The chemical problem at this site on the ribosomal silencing factor RsfS, from Eubacteriales, is to cover exposed aromatic and aliphatic side chains while accommodating the acidic residues and polar loops around them. The binder is a 69-residue minibinder that lays two helices across this surface. Every structure and binding outcome here is a computed prediction, with no assay behind it.

Target sequence: MKKDLLRIVQKVVHCIDDKSGTNIVALDLGGVTSICDYFVIASASSSRQVKAIVDELEDRLLLEDIKLIHKEGYDSARWVLLDYGDIIIHIFHNEDRMFYNLEGIWKDANKVSIDINNQLE

Starting binder: SLRREKARVVQMYRDKEDEILAQVDREGAELGKSAEAVAAKKRETRKAFQGLFNMVDRKFAVLFARANQ

In silico complex, binder last:
């Protein structure tokens, strides 16, 4: 259900924020593509921080009994993709976030309102 | 159809990859980077996009399987 997915998206956003991730964006892709319903995209200042965010996300989502389907890019920790089915999470090193501009590909997707101290707009 | 949708998403990512590869060439020229540094960055970029293409393939394989059930 879409409401249930939004709850999970918000938990993902809070988890990333708790680990000091920045530039957190959530995109609603439900009417745009069949790949997934939501993207969550965030940045980190170092590869170590990228791994810390990814590790925490996996731990928190496992507690919700949400199964990881595929993980890509973890070893280099420059751009890590976490495929959770209806939600895909992208964690970038800051430089790679700017370089790839993944969200520019999906500029027609609506941004999801997320509730964190520095991300409310 | 799912086949057409897959082709569209793949093309969107290929177009972005082409844009970034062109950007690597422009920045290399502007900053005086060696041909090897430019080539290395392009290889890294293509490898990253191969990961996206693989994800798209997996996602649509699942969607095709579900549509046949």
């Amino acid at each position: 259900m879409k409401k249930d997915l939004l709850r999970i998206v918000q938990k993902v956003v809070h988890c990333i924020d708790d680990k000091s991730g920045t530039n957190i964006v959530a995109l609603d892709l439900g009417g745009v593509t069949s790949i997934c319903d939501y993207f969550v995209i965030a940045s980190a200042s170092s590869s170590r921080q990228v791994k810390a965010i990814v590790d925490e996300l996996e731990d928190r989502l496992l507690l919700e009994d949400i199964k990881l389907i595929h993980k890509e890019g973890y070893d280099s920790a420059r751009w890590v993709l976490l495929d959770y089915g209806d939600i895909i999470i992208h964690i970038f090193h800051n430089e790679d976030r700017m370089f790839y501009n993944l969200e520019g590909i999906w500029k027609d997707a609506n941004k999801v309102s997320i509730d964190i101290n520095n991300q409310l707009e | 159809s799912l086949r057409r949708e897959k082709a569209r998403v793949v093309q969107m990512y290929r177009d972005k990859e082409d844009e970034i590869l062109a950007q690597v060439d422009r920045e290399g020229a502007e900053l005086g980077k060696s041909a090897e540094a430019v080539a290395a960055k392009k290889r890294e970029t293509r490898k990253a996009f191969q990961g996206l293409f693989n994800m798209v393939d997996r996602k649509f394989a699942v969607l095709f399987a579900r549509a046949n059930q």

Binder helix 1 runs from target T33 and S34 past W106 and I105 to F99. Helix 2 returns across target Y100, W79, L81 and D83. Each mutant is made from the best binder so far, the incumbent, and compared with it. All mutations are in the binder.

## Mutant 1: T45W

Binder T45, in helix 2, only grazes target F99 and Y100. T45W seems to diminish predicted affinity. The tryptophan lies against target W79, D96 and Y100, but binder V24 and K41 both lose target F99, so the large ring may gain its contacts at its neighbours' expense.

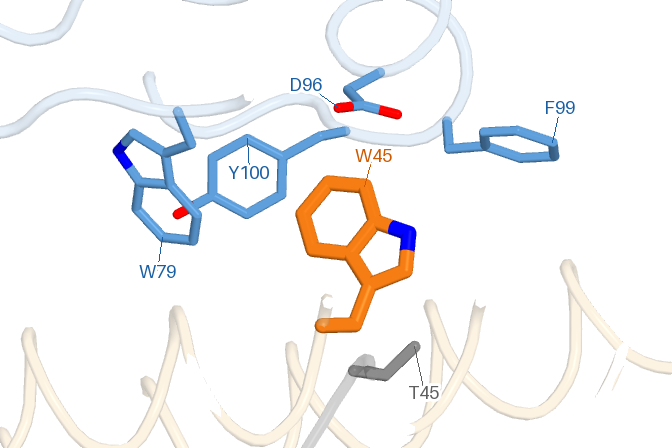
T45W beside target W79, D96, F99 and Y100, with the old side chain gray, the new one orange and target residues blue. In every panel, a dashed line is a polar contact in that particular model; the discussion ignores those that don't recur across predictions.

## Mutant 2: M12Y and I20M

In helix 1, M12 rests on target I105 and W106, and I20 on target F99 and Y100. The short version for M12Y with I20M: much worse predicted binding. The binder can no longer be placed reliably, and neither mutation can be blamed alone.

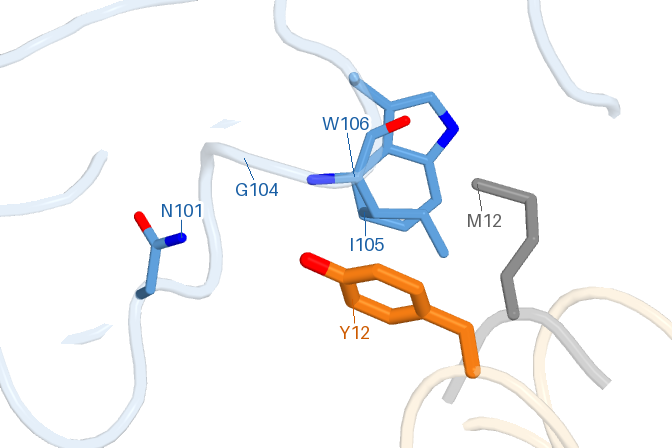
M12Y near target N101, I105 and W106.

## Mutant 3: K16I and T45L

Binder K16 lies along target N101 and I105, while T45 skims target F99 and Y100. Carrying K16I and T45L, the binder is predicted to underperform the incumbent. I16 keeps the lysine's partners and L45 reaches target M98, but binder V9 and Y13 lose target W106, and I20 loses target F99. The pair may disturb how helix 1 sits.

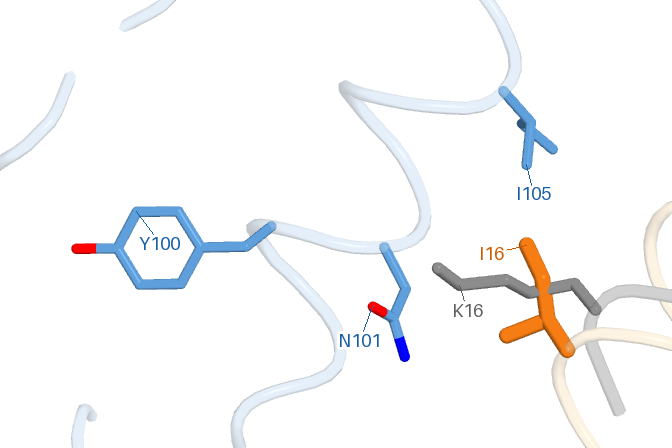
K16I with target Y100, N101 and I105.

## Mutant 4: V24A and L63I

Binder V24 meets target F99, and L63 meets target S34 at the opposite end of the site. Modelled binding with V24A and L63I worsens sharply. I63 still touches S34, whereas A24 has no lasting contact. Uncovering F99 is a plausible cost, though the β-branched isoleucine could also suit the helix less well.

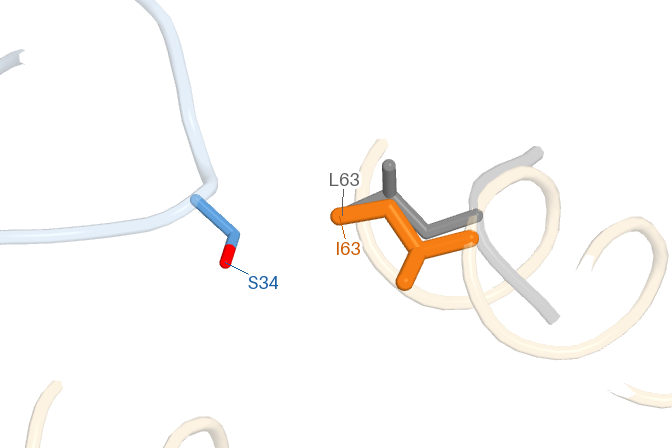
L63I next to target S34.

## Mutant 5: A48Y

Binder A48, in helix 2, sits against target W79 and Y100. The computed verdict on A48Y: destabilizing for binding. Tyrosine touches the same residues, so the contacts do not explain the loss. A methyl group may simply fit better beside these rings.

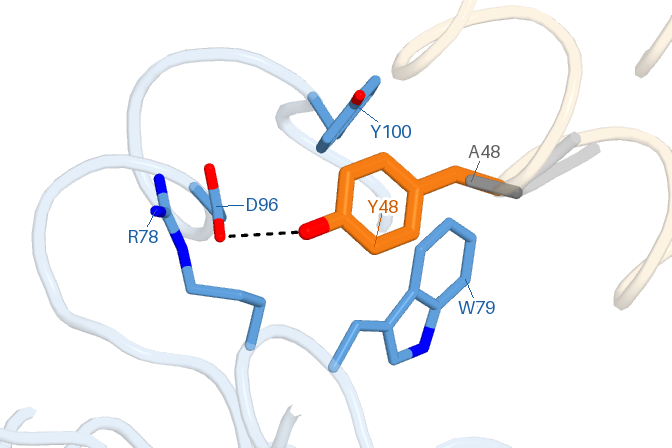
A48Y among target R78, W79, D96 and Y100.

## Mutant 6: V9I and Y13V

In helix 1, V9 touches target I35 and W106, while Y13 contacts target I105 and W106 and hydrogen-bonds to the latter. Together, V9I and Y13V seem to enhance predicted affinity, and this mutant replaces the start as incumbent. I9 rests on target I35, which binder M55 now also reaches, and V13 makes no persistent contact. Better packing around I35 might offset the lost hydrogen bond.

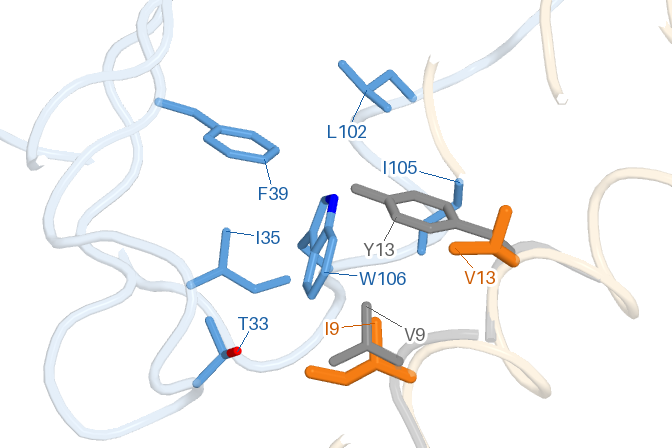
V9I and Y13V with target T33, I35, F39, I105 and W106.

## Mutant 7: I9V

I9V trims a carbon from the binder side chain resting on target I35. The short version: likely no change in predicted binding, so the incumbent keeps I9. Valine only brushes target T33 and W106. Isoleucine thus appears to add little here, which points to Y13V for the preceding gain in that background, although the contacts do not show why.

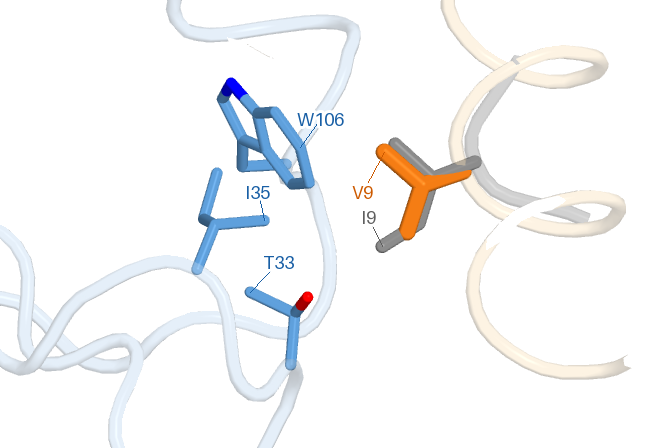
I9V near target T33, I35 and W106.

## Mutant 8: R58T

Binder R58, in helix 2, lies against target H70 and forms a salt bridge with target D83. The R58T mutant is expected to bind less well than the incumbent. Threonine scarcely reaches H70, and binder I9 and M55 lose target I35. New hydrogen bonds, from binder N54 to target E72 and binder K59 to the target I35 backbone, apparently cannot replace the bridge and packing.

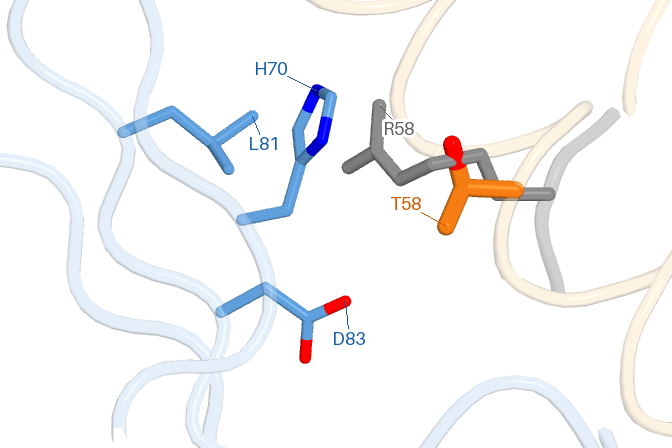
R58T facing target H70, L81 and D83.

## Mutant 9: R58S

R58S puts a still smaller side chain in place of the arginine spanning target H70 and D83. Predicted binding worsens. Serine hardly touches H70, the hydrogen bonds seen with threonine reappear, and binder K59 loses target I88. Both hydroxyl side chains are probably too short for this position.

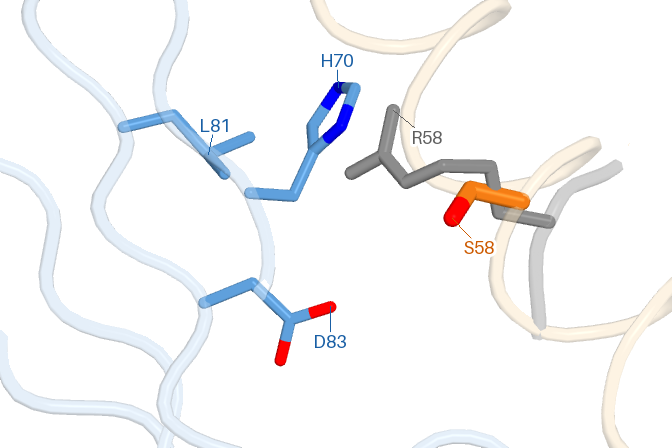
R58S facing target H70, L81 and D83.

## Mutant 10: M12W and L63K

Binder M12 covers target I105 and W106, and L63 leans on target S34. The computed verdict on M12W with L63K: strongly destabilizing for binding. W12 keeps W106 but trades I105 for target V32, while K63 stays on S34 and hydrogen-bonds to its backbone. Both mutants with an aromatic at position 12 fare badly, suggesting that flexible methionine fits better, but each carries a second mutation.

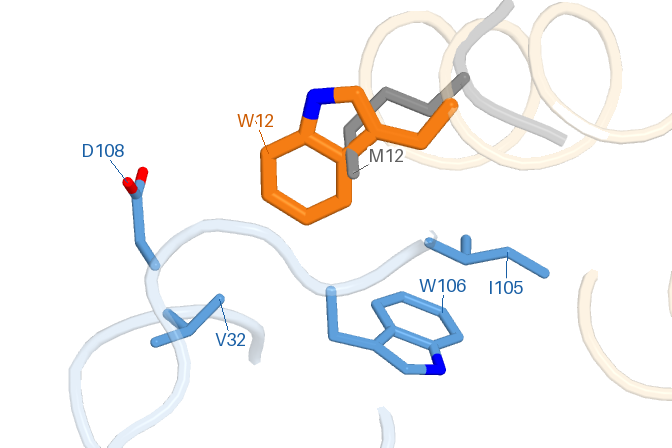
M12W with target V32, I105, W106 and D108.

## Mutant 11: K59L

Binder K59, in helix 2, touches target I35 and I88, forms a salt bridge with target D83 and hydrogen-bonds to the target G85 backbone. K59L seems to diminish predicted affinity greatly. The binder adopts a different pose, with leucine against target L81 and I88. Leucine can make neither polar interaction, so the lysine's charged tip probably helps position the helix.

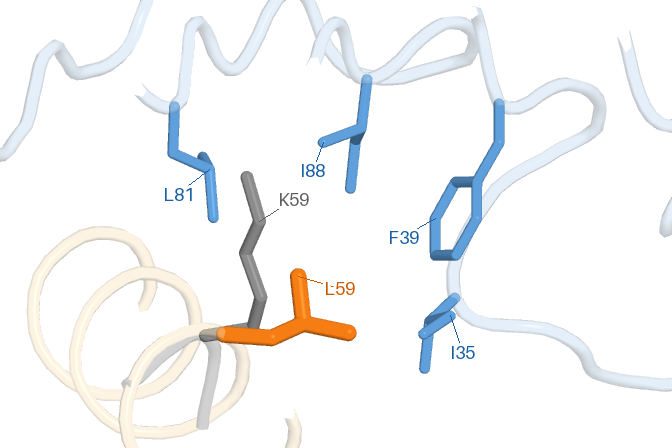
K59L near target I35, F39, L81 and I88, with the old binder laid onto the new pose.

## Mutant 12: K16I and F49G

Binder K16 contacts target I105, and F49, in helix 2, contacts target Y100. The short version for K16I with F49G: far weaker binding is predicted. No dependable pose emerges. Glycine removes an aromatic contact and tends to loosen helices, but K16I has now appeared in two losing mutants and may share the blame.

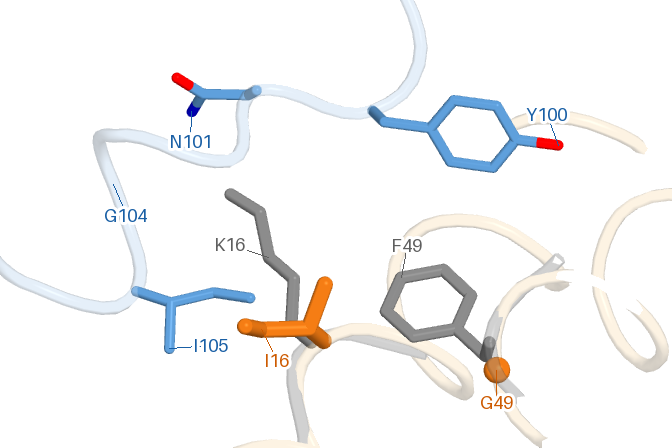
K16I and F49G near target Y100, N101 and I105, with the mutant laid onto the earlier design's pose.

## Mutant 13: V56R

Binder V56, in helix 2, makes only glancing contact with target I35. With V56R, the binder falls far behind the incumbent in modelled binding. Arginine finds no stable partner on the target, and binder M55 and K59 both lose target I88. A long, charged side chain probably disrupts this hydrophobic region.

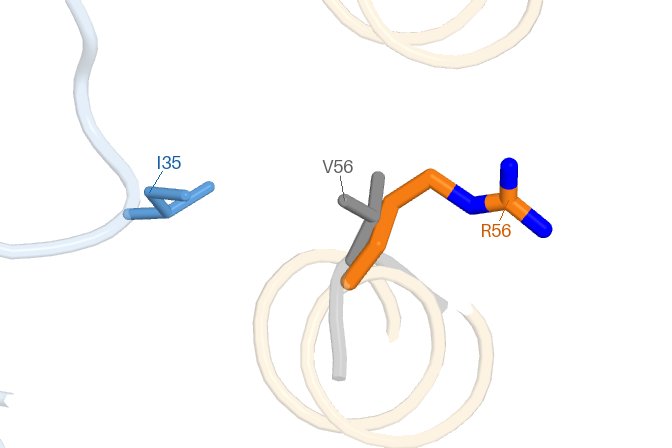
V56R beside target I35.

## Mutant 14: I20L and M55L

Binder I20 touches target F99, while M55, in helix 2, spans target I35, L81 and I88. Predicted binding with I20L and M55L improves, and both join V9I and Y13V in the incumbent. L20 covers target F99 and Y100, L55 retains L81 and I88, and binder T45 settles onto F99. Binder I9 loses target I35, however, and K59 loses target I88. Fuller coverage of the aromatic pair or leucine's preference for helices may explain the gain, but neither mutation is tested alone.

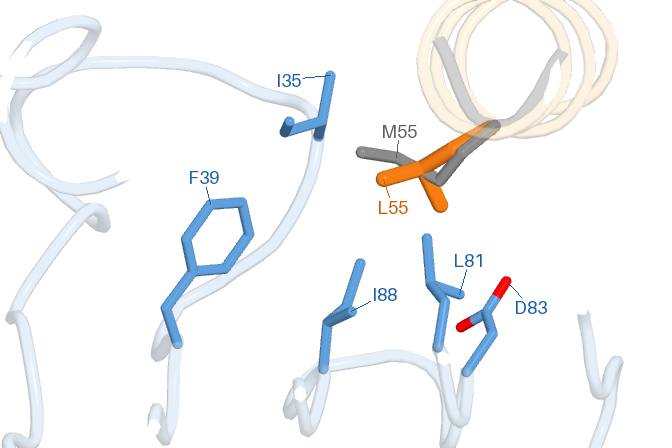
M55L among target I35, F39, L81, D83 and I88.

## Mutant 15: L20M and F49Y

Binder L20 and F49 both contact target Y100, and L20 also covers target F99. The computed verdict on L20M with F49Y: destabilizing for binding. M20 keeps only F99, while Y49 stays against Y100 and hydrogen-bonds to its backbone. That bond may not repay the lost packing or the cost of stripping water from the hydroxyl.

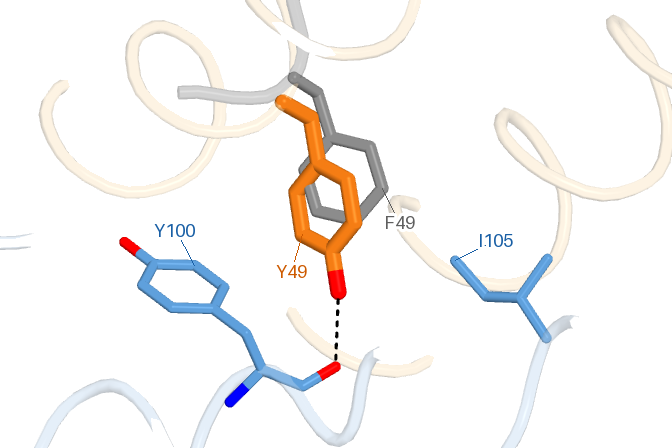
F49Y with target Y100 and I105.

## Mutant 16: A48N and R58Q

Binder A48 adjoins target W79 and Y100, and R58 engages target H70 and D83. A48N with R58Q seems to diminish predicted affinity. N48 keeps both rings and adds a hydrogen bond to Y100, while Q58 has no consistent target contact. The cost could come from a polar amide in an aromatic patch, the missing salt bridge, or both.

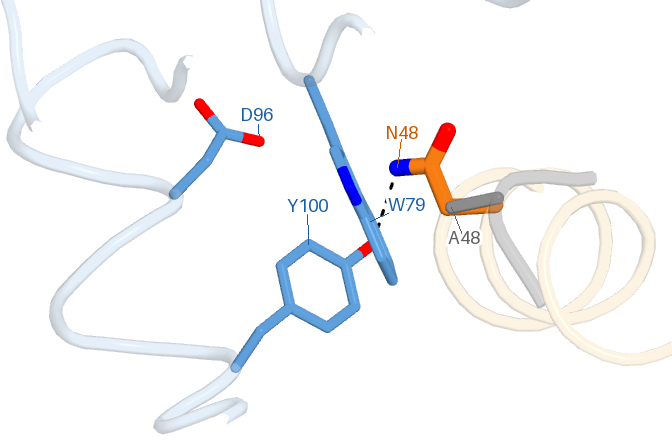
A48N near target W79, D96 and Y100.

## Mutant 17: V13Y

Binder V13 has no regular contact with the target, and V13Y restores the starting residue. The short version: likely better binding, by prediction, and this mutant becomes the incumbent. Tyrosine again meets target I105 and W106, hydrogen-bonding to W106. Binder E5 gains packing with target T33 and I9 with target I35, though L55 loses target L81. Since valine was favored earlier, the value of tyrosine may depend on the surrounding sequence, which now includes L20 and L55.

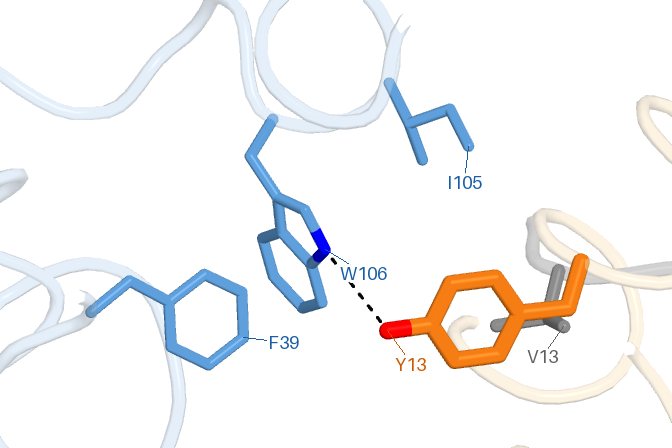
V13Y with target F39, I105 and W106.

## Mutant 18: I9L and K59L

Binder I9 sits on target I35 and W106, while K59 pairs with target D83 and the G85 backbone. Carrying I9L and K59L, the binder is predicted to underperform the incumbent by a wide margin. Its placement is too uncertain to assign contacts. K59L alone was already very costly, so this says little about I9L.

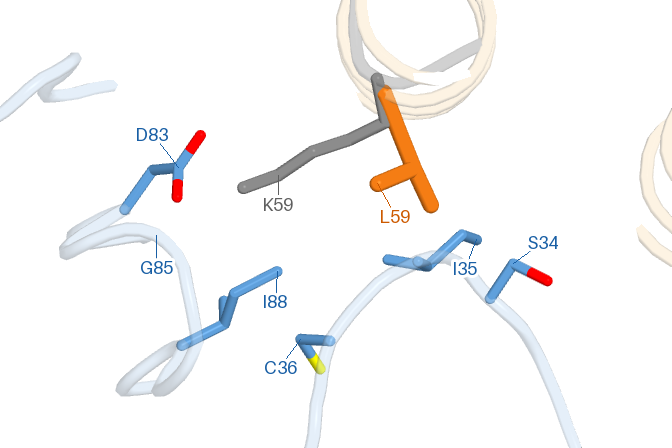
K59L near target I35, D83, G85 and I88, with the mutant laid onto the earlier design's pose.

## Mutant 19: R58Q

In this incumbent, binder R58 lies against target H70 without bridging to target D83. Predicted binding with R58Q holds, and the incumbent stays. Glutamine only grazes H70, while binder L55 regains target L81 and binder K41 approaches the like-charged target R78. Arginine may be easier to replace when there is no salt bridge to lose, or glutamine may suit the helix better than serine and threonine do.

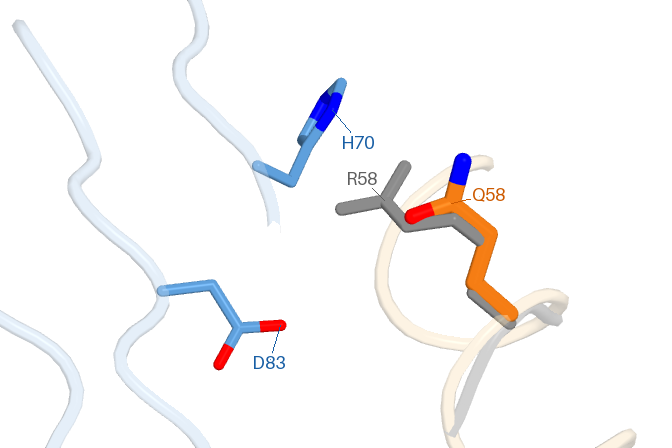
R58Q beside target H70 and D83.

## What the target wants

The best design is mutant 17, which differs from the start by V9I, I20L and M55L. It is predicted to bind far better than the start, with a confidently modelled interface.

Final binder: SLRREKARIVQMYRDKEDELLAQVDREGAELGKSAEAVAAKKRETRKAFQGLFNLVDRKFAVLFARANQ

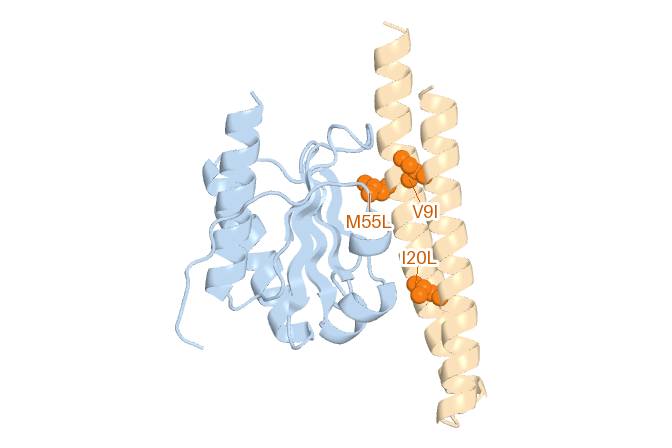
The whole final complex, with the target pale blue, the binder pale orange and side chains that differ from the start as orange spheres.

The predictions favor a closely fitted hydrophobic face with a few specific polar contacts. On binder helix 1, that means isoleucine or valine at 9 near target I35, methionine at 12 against target I105 and W106, and, in the final background, tyrosine at 13. Aliphatic L20 and V24 cover target F99. Binder E5 and R8 hydrogen-bond to the target loop from V32 to S34, but are untested.

On binder helix 2, the predictions favor modest side chains at 45 and 48 and phenylalanine at 49, around target W79, F99 and Y100. Binder L52, also untested, covers target W79, and L55, favored together with L20, meets target I88. The clearest polar requirement is lysine at 59, reaching target D83 and the G85 backbone. Position 58 favors arginine over serine or threonine, and tolerates glutamine in the final design.

The changes to avoid are bulky aromatics at 45 or 48, arginine at 56 and leucine at 59. Aromatics at 12, isoleucine at 16, methionine at 20, alanine at 24 and replacements at 49 or 63 are also suspect, though seen only in pairs. Added contacts or hydrogen bonds often accompany weaker predicted binding here, so each mutation is best judged by its effect on the whole interface.